Designing a nanobody against a DUF3572 family protein

A tryptophan sits one residue from the end of the target, a DUF3572 family protein from Alphaproteobacteria, and several side chains of the starting nanobody gather around its broad ring. The rest of the site is mostly helical, mixing charged residues with hydrophobic patches. All structures and binding outcomes here are computed predictions, not laboratory measurements.

Target sequence: MRHEDAHVLAIRTLGWMASQEGLLDGFLSVSGASAEDLRTQADDPDFLTGVLDYLLMEDRWVLECAAELGVQPETIMGARTVLGRGDLRHWT

Starting nanobody: QLQLVESGGGLVQAGGSLRLSCTASGSVRAMGWFRQGPGKEREFVAVIDWFDGDTYYVDSVKGRFTISRDNAKNTLYLQMNSLKSEDTAVYYCAAKELYGFPIIYWGKGTRVTVSS

Predicted starting complex, target first:
């Protein structure tokens, strides 16, 4: 999976979470992110890594999201791995 | 607030080994080590992804230092082998919190002194 593909899938995952009752609010609560951060930072790979980490805590959410997006659950996990590699390189 | 507690620093002879530990008080997406030598800026040493264990090192420590994690103990390690005098520094544990923005939290540091 290319970084661009992982980035696009993560944005689609965020969009799916926004369509679910209470799910996005749960992410904001645990992350400390604001609704403004969603508007301004939704394209940021580091922000999106946090979104995927939240989703990946619950198998049911991963399965439901994957089914709606027409991807395998493993593809969502792969996107997290690819974005995480980019994050490691930007610690400096 | 995420808190990081380092341990394991000390005095060691050149060619020796030392193991640093750092325990995080909450969930992290990645952790790493930085160091600041006398009269130098803080520099990156190594990082590990908490999700898959992928690692990245500065070139000067490759083959000598090994970063690792124990997810059950929420603890980061740095195994330092073949130590050189230029490895003398204060070593800082660093972490990115699991969710949200990549705010880097810092430990207070642990001193490593490598003598000849």

Numbering runs sequentially along each chain, without an antibody scheme. The tryptophan is target Trp91, initially met by binder Ala30, Phe34, Val47, Ala94, Lys96 and Ile104. Every mutation is in the binder, and each candidate is made from and compared with the best design so far, called the reference.

What does P102K do in the binder's third hypervariable loop? Result: it is predicted to stabilize the complex greatly, and becomes the reference. Pro102 rests against target Asp46, whereas Lys102 forms a backbone hydrogen bond with it. Proline has no backbone NH to donate, so supplying one probably helps. Elsewhere, binder Arg29 gains a salt bridge to target Asp87 and binder Phe101 settles against Asp46, while binder Asp54 loses touch with target Leu88.

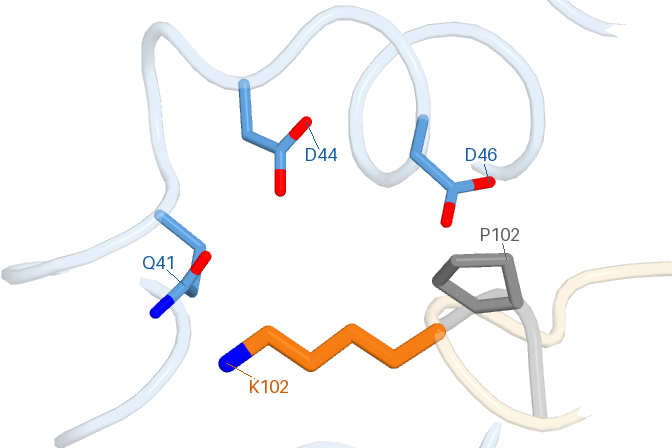
P102K beside target Gln41, Asp44 and Asp46, with the old side chain in gray, the new one in orange and target residues in blue. In every panel, a dashed line is a polar contact in that particular model; the text follows the consensus of the predictions, so the two can differ.

How do R29H and G100H fare together? Result: the candidate ranks far lower. Binder Arg29 pairs with target Asp46 and Asp87, hydrogen bonds to the Asp46 backbone and lies against Thr49, while binder Gly100 only grazes Asp46. A shorter, mostly neutral histidine would struggle to replace that arginine, but the mutant cannot be placed reliably, and either mutation could be responsible.

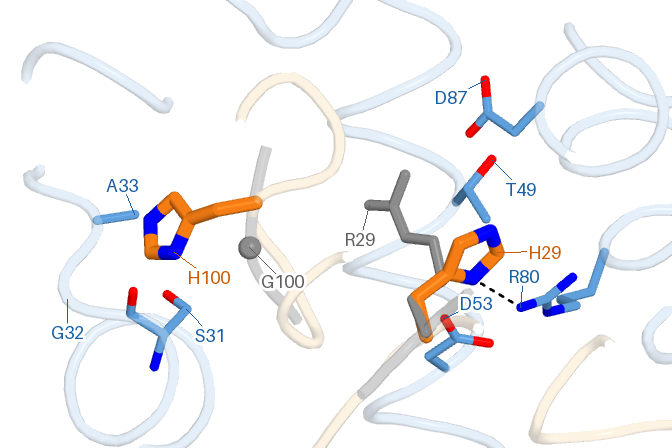
R29H and G100H, with target residues including Ser31, Thr49, Asp53 and Asp87.

What about R29Q with Y99H? Result: the pair is predicted to be severely damaging. Glutamine removes the charge that binder Arg29 offers the target's aspartates. Histidine shrinks the ring that binder Tyr99 lays across target Val30, Ser31, Asp53 and Tyr54. Both losses are plausible causes, though the modelled arrangement is too uncertain to show new contacts.

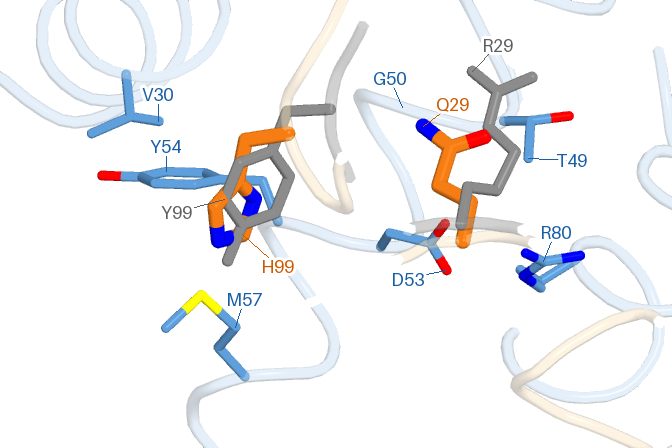
R29Q and Y99H, with target residues including Val30, Thr49, Asp53 and Tyr54.

What happens when Y99F removes just the hydroxyl? Result: the mutation is predicted to be neutral, and the reference keeps tyrosine. Phe99 covers the same target residues and also touches Met57. This patch appears to value the ring and care little about the hydroxyl.

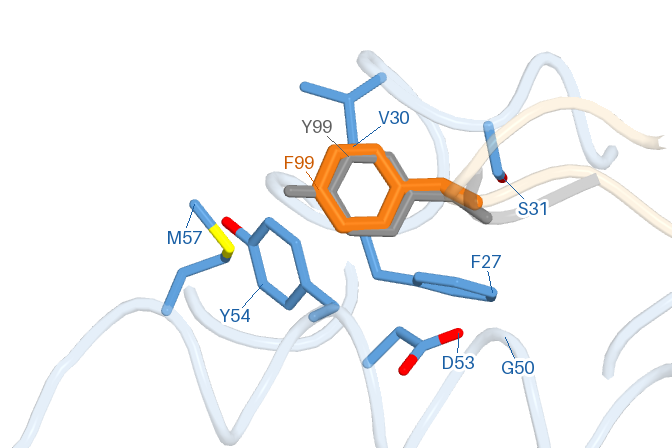
Y99F among target residues including Val30, Ser31, Asp53, Tyr54 and Met57.

Where does the combination of A94M and K102Y land? Result: it ranks far below the reference. Binder Ala94 sits at the edge of target Trp91, and binder Lys102 makes the backbone bond to target Asp46. Methionine might crowd the tryptophan, or tyrosine might disturb the loop, but there is no dependable structure to distinguish these possibilities.

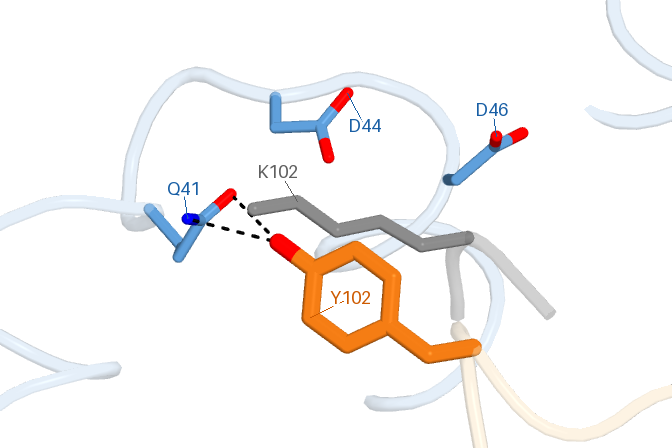
K102Y near target Gln41, Asp44 and Asp46.

How does the complex respond to G32Y and A95W? Result: they are predicted to destabilize it greatly. Binder Gly32 and Ala95 both make only glancing contact with target Trp91, and the positions of their replacements are uncertain. Such large rings may overfill the space beside the tryptophan or disrupt the nanobody's own packing.

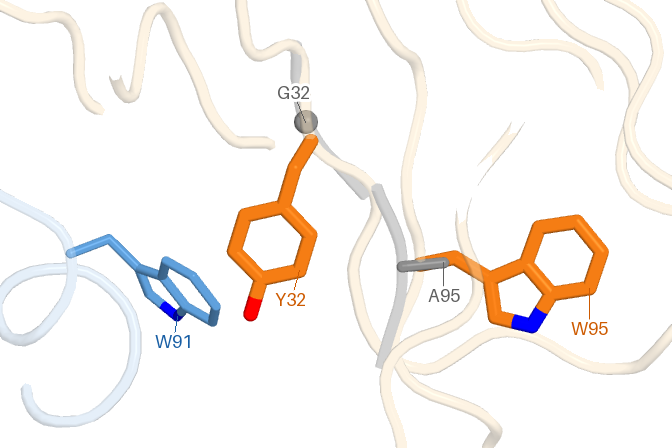
G32Y and A95W beside target Trp91.

And A94I on its own? Result: it is predicted to be strongly deleterious. Ile94 presses against target Trp91, which alanine hardly reaches, so the contacts alone do not explain the drop. A bulkier, branched side chain may keep the tryptophan from seating well among its other neighbors.

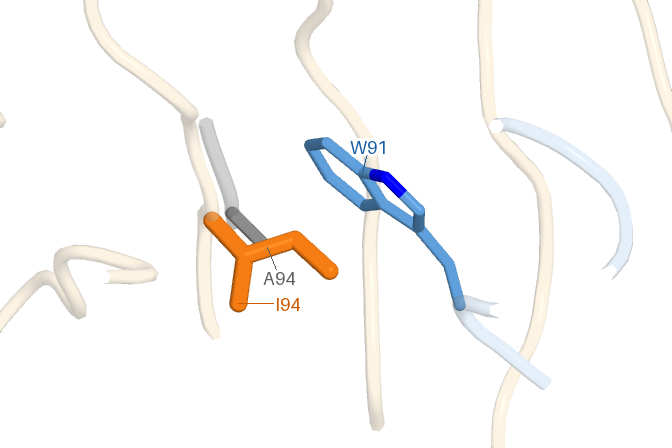
A94I next to target Trp91.

What does R29S change? Result: the candidate ranks far lower. Serine gives up the salt bridges to target Asp46 and Asp87, the backbone hydrogen bond and the contact with Thr49, and merely brushes Asp53 and Arg80. Binder Lys102 gains a hydrogen bond to target Gln41, while binder Asp49 comes away from target Leu88. This single mutation shows that Arg29 matters in the model, probably for both reach and charge.

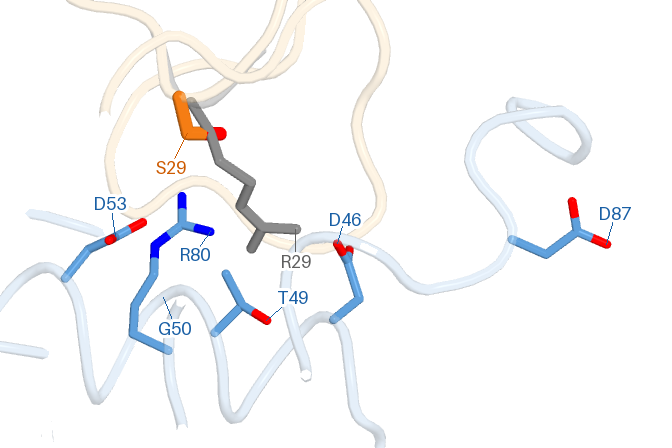
R29S, with target residues including Asp46, Thr49, Asp53, Arg80 and Asp87.

What follows from F101G and K102L? Result: together they are predicted to be very damaging. Binder Phe101 spreads over target Ala33, Asp37, Gln41, Asp46 and Phe47, whereas glycine holds no lasting contact. Leu102 still touches Asp46 but lacks the backbone bond, so an available NH does not guarantee that interaction. Either loss could contribute.

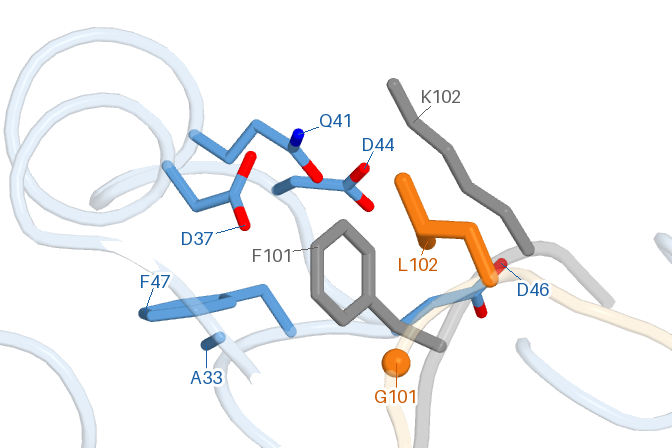
F101G and K102L, with target residues including Ala33, Asp37, Gln41, Asp46 and Phe47.

How do D54S and I104R compare with the reference? Result: they are predicted to be beneficial, and both are carried forward. Binder Ser54 replaces a salt bridge to target Arg85 with a hydrogen bond and close packing, while binder Asp52 takes over the charge pairing. Arg104 lies against target Trp91, as isoleucine does, and adds a hydrogen bond to its backbone. The gain could come from either site.

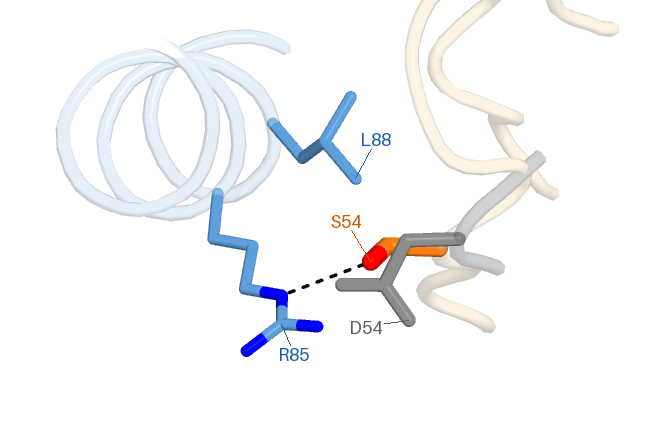
D54S beside target Arg85 and Leu88.

What is the effect of L98H? Result: it is predicted to destabilize the complex markedly. Leucine and histidine both rest on target Asp53, so the contacts offer no clear explanation. Perhaps leucine's nonpolar shape supports the binder loop better than a flat, polar ring.

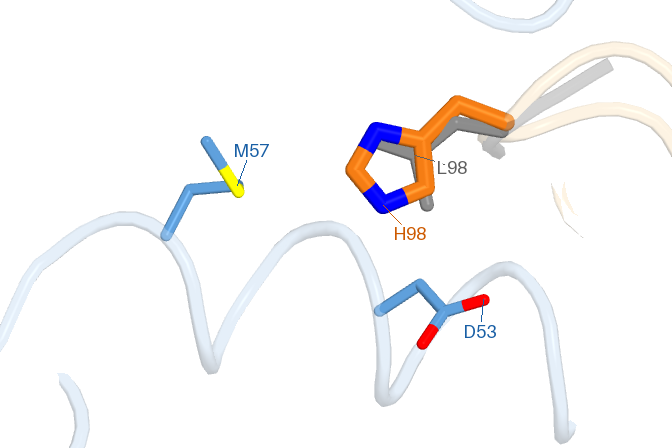
L98H near target Asp53 and Met57.

Where does R104Q rank? Result: far lower than the reference. Binder Arg104 touches target Trp91 and bonds to its backbone, but glutamine keeps no consistent hold on the target. Although glutamine can donate hydrogen bonds, it may lack both arginine's reach and the nonpolar bulk of the earlier isoleucine.

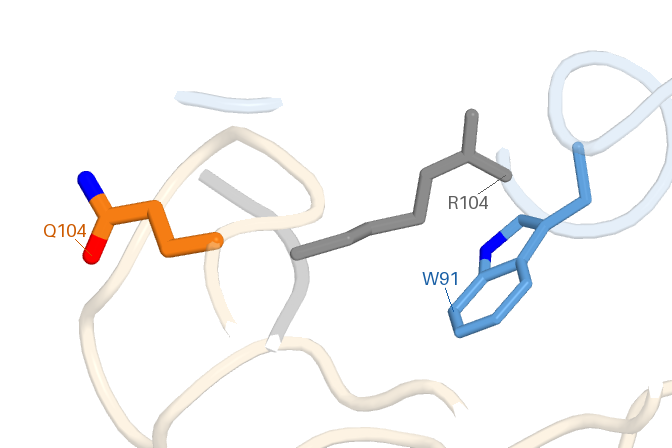
R104Q beside target Trp91.

What if F51Y adds a hydroxyl while Y99F removes one? Result: the exchange is predicted to be advantageous, and this candidate becomes the reference. Binder Tyr51 keeps the contacts with target Leu56 and Arg80, and binder Phe99 keeps those with target Val30, Ser31, Asp53, Tyr54 and Met57. Binder Arg29 now lies near the similarly charged target Arg80, which hardly explains a gain. The earlier neutral Y99F points toward F51Y, but that comparison uses a different background, so the credit stays with the pair.

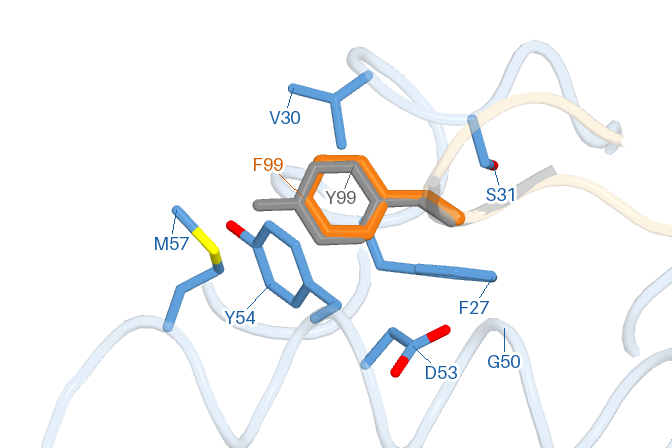
Y99F, with target residues including Phe27, Val30, Ser31, Tyr54 and Met57.

How does R29N fare alongside K102Y? Result: the combination is predicted to be highly deleterious. Asn29 loses arginine's salt bridges and only skims target Thr49, Asp53 and Arg80, while Tyr102 loses the bond to Asp46 and finds no stable partner. Packing also shifts farther away: binder Ala94 and Arg104 move against target Trp91, but binder Ser54 and Tyr56 lose packing along target Arg85, Leu88 and Arg89. The lost interactions seem to outweigh the new ones.

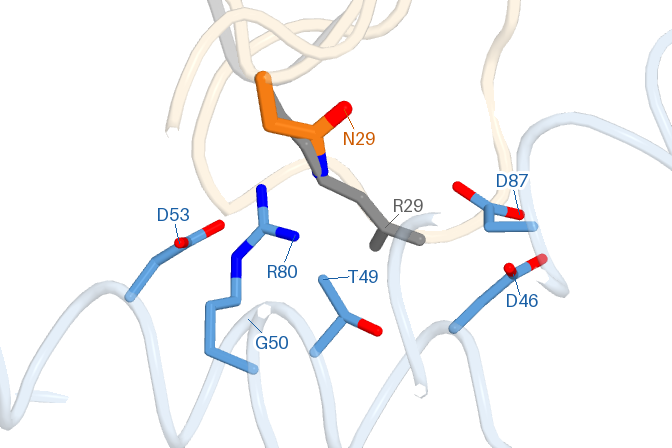
R29N, with target residues including Asp46, Thr49, Asp53, Arg80 and Asp87.

What does R29S do in the current reference? Result: it ranks lower, though by less than before. Serine again just brushes target Asp53 and Arg80, and binder Lys96 loses its contact with target Trp91. Removing a positive charge near Arg80 may offer some relief, but apparently too little to pay for the lost bridges to Asp46 and Asp87.

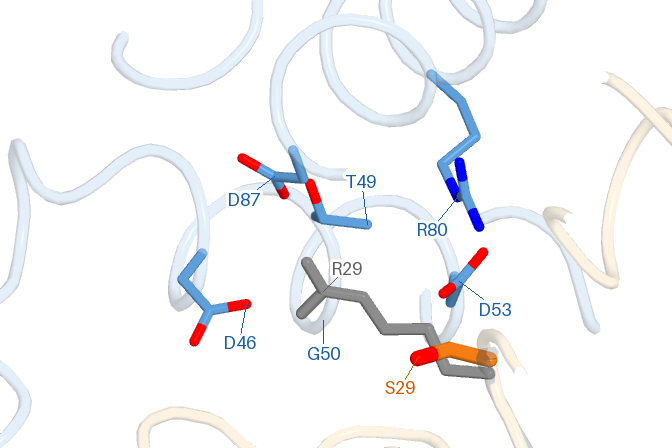
R29S amid target residues including Asp46, Asp53, Arg80 and Asp87.

What comes of F101Y with K102R? Result: the pair is predicted to destabilize the complex substantially. Tyr101 hydrogen bonds to target Gln41 and Asp44 but leaves Asp37. Arg102 retains the backbone bond to Asp46, adding a hydrogen bond to Gln41 and a salt bridge to Asp44. Elsewhere, binder Arg29 loses its bridge to target Asp87, and binder Ile103 gives way to Arg104 against target Trp91. Those shifts, or the cost of stripping water from polar groups, may outweigh the added bonds.

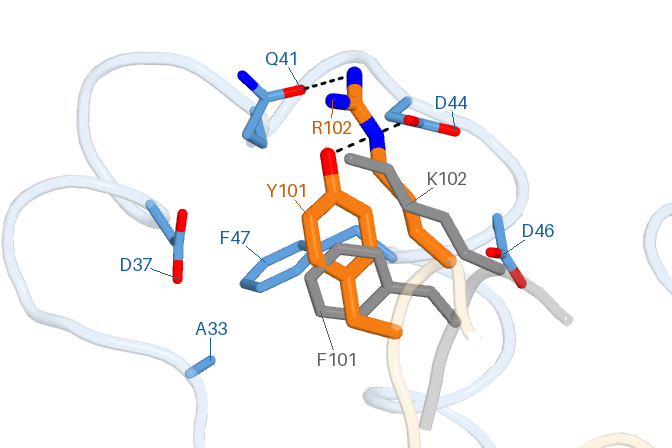
F101Y and K102R, with target residues including Asp37, Gln41, Asp44 and Asp46.

What about D49E and F99V? Result: this candidate ranks far lower. Binder Asp49 pairs with target Arg80 and touches Leu88, and glutamate would carry the same charge farther out. Valine would cover less of the target patch around Val30 and Tyr54 than Phe99 does. With no trustworthy placement of the mutant, both explanations remain tentative.

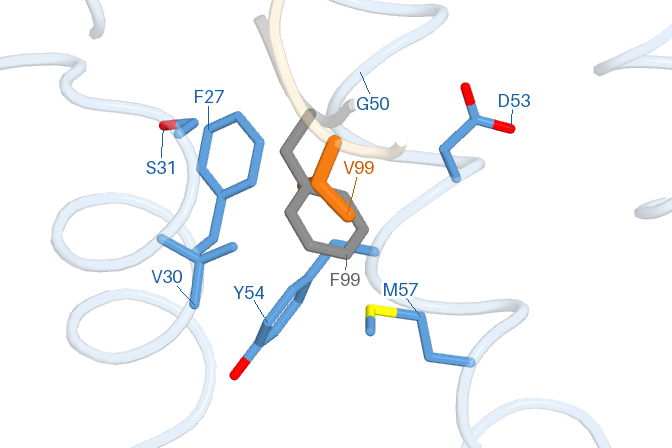
F99V among target residues including Val30, Ser31, Asp53, Tyr54 and Met57.

The best design overall carries F51Y, D54S, Y99F, P102K and I104R. It ranks far higher than the start, and its interface is predicted with confidence.

Final nanobody: QLQLVESGGGLVQAGGSLRLSCTASGSVRAMGWFRQGPGKEREFVAVIDWYDGSTYYVDSVKGRFTISRDNAKNTLYLQMNSLKSEDTAVYYCAAKELFGFKIRYWGKGTRVTVSS

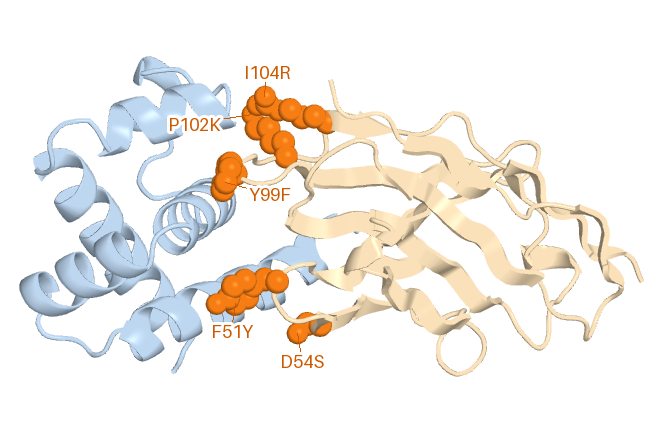
The whole final complex, with the target in pale blue, the binder in pale orange and side chains that differ from the start as orange spheres.

The predictions favor a binder that surrounds target Trp91 without crowding it, here using Ala30, Phe34, Phe44, Val47, Lys96 and Ile103. Binder position 94 does best kept small, and the same may hold for 32 and 95. Arginine is favored over glutamine at 104, although its contact with Trp91 does not persist in the final model.

They also favor complementary charges. Binder Arg29 and Lys96 reach target Asp46 and Asp87, while binder Asp49 and Asp52 meet target Arg80 and Arg85, flanked by the binder's Tyr51 and Ser54. In the binder's third loop, the preferred set is leucine at 98, an aromatic ring at 99, phenylalanine at 101 and lysine at 102, with its backbone bond to target Asp46. The changes to avoid, on these predictions, are shortening Arg29, adding bulk beside the tryptophan, stripping the loop of its rings, and adding polar contacts at the expense of those already in place.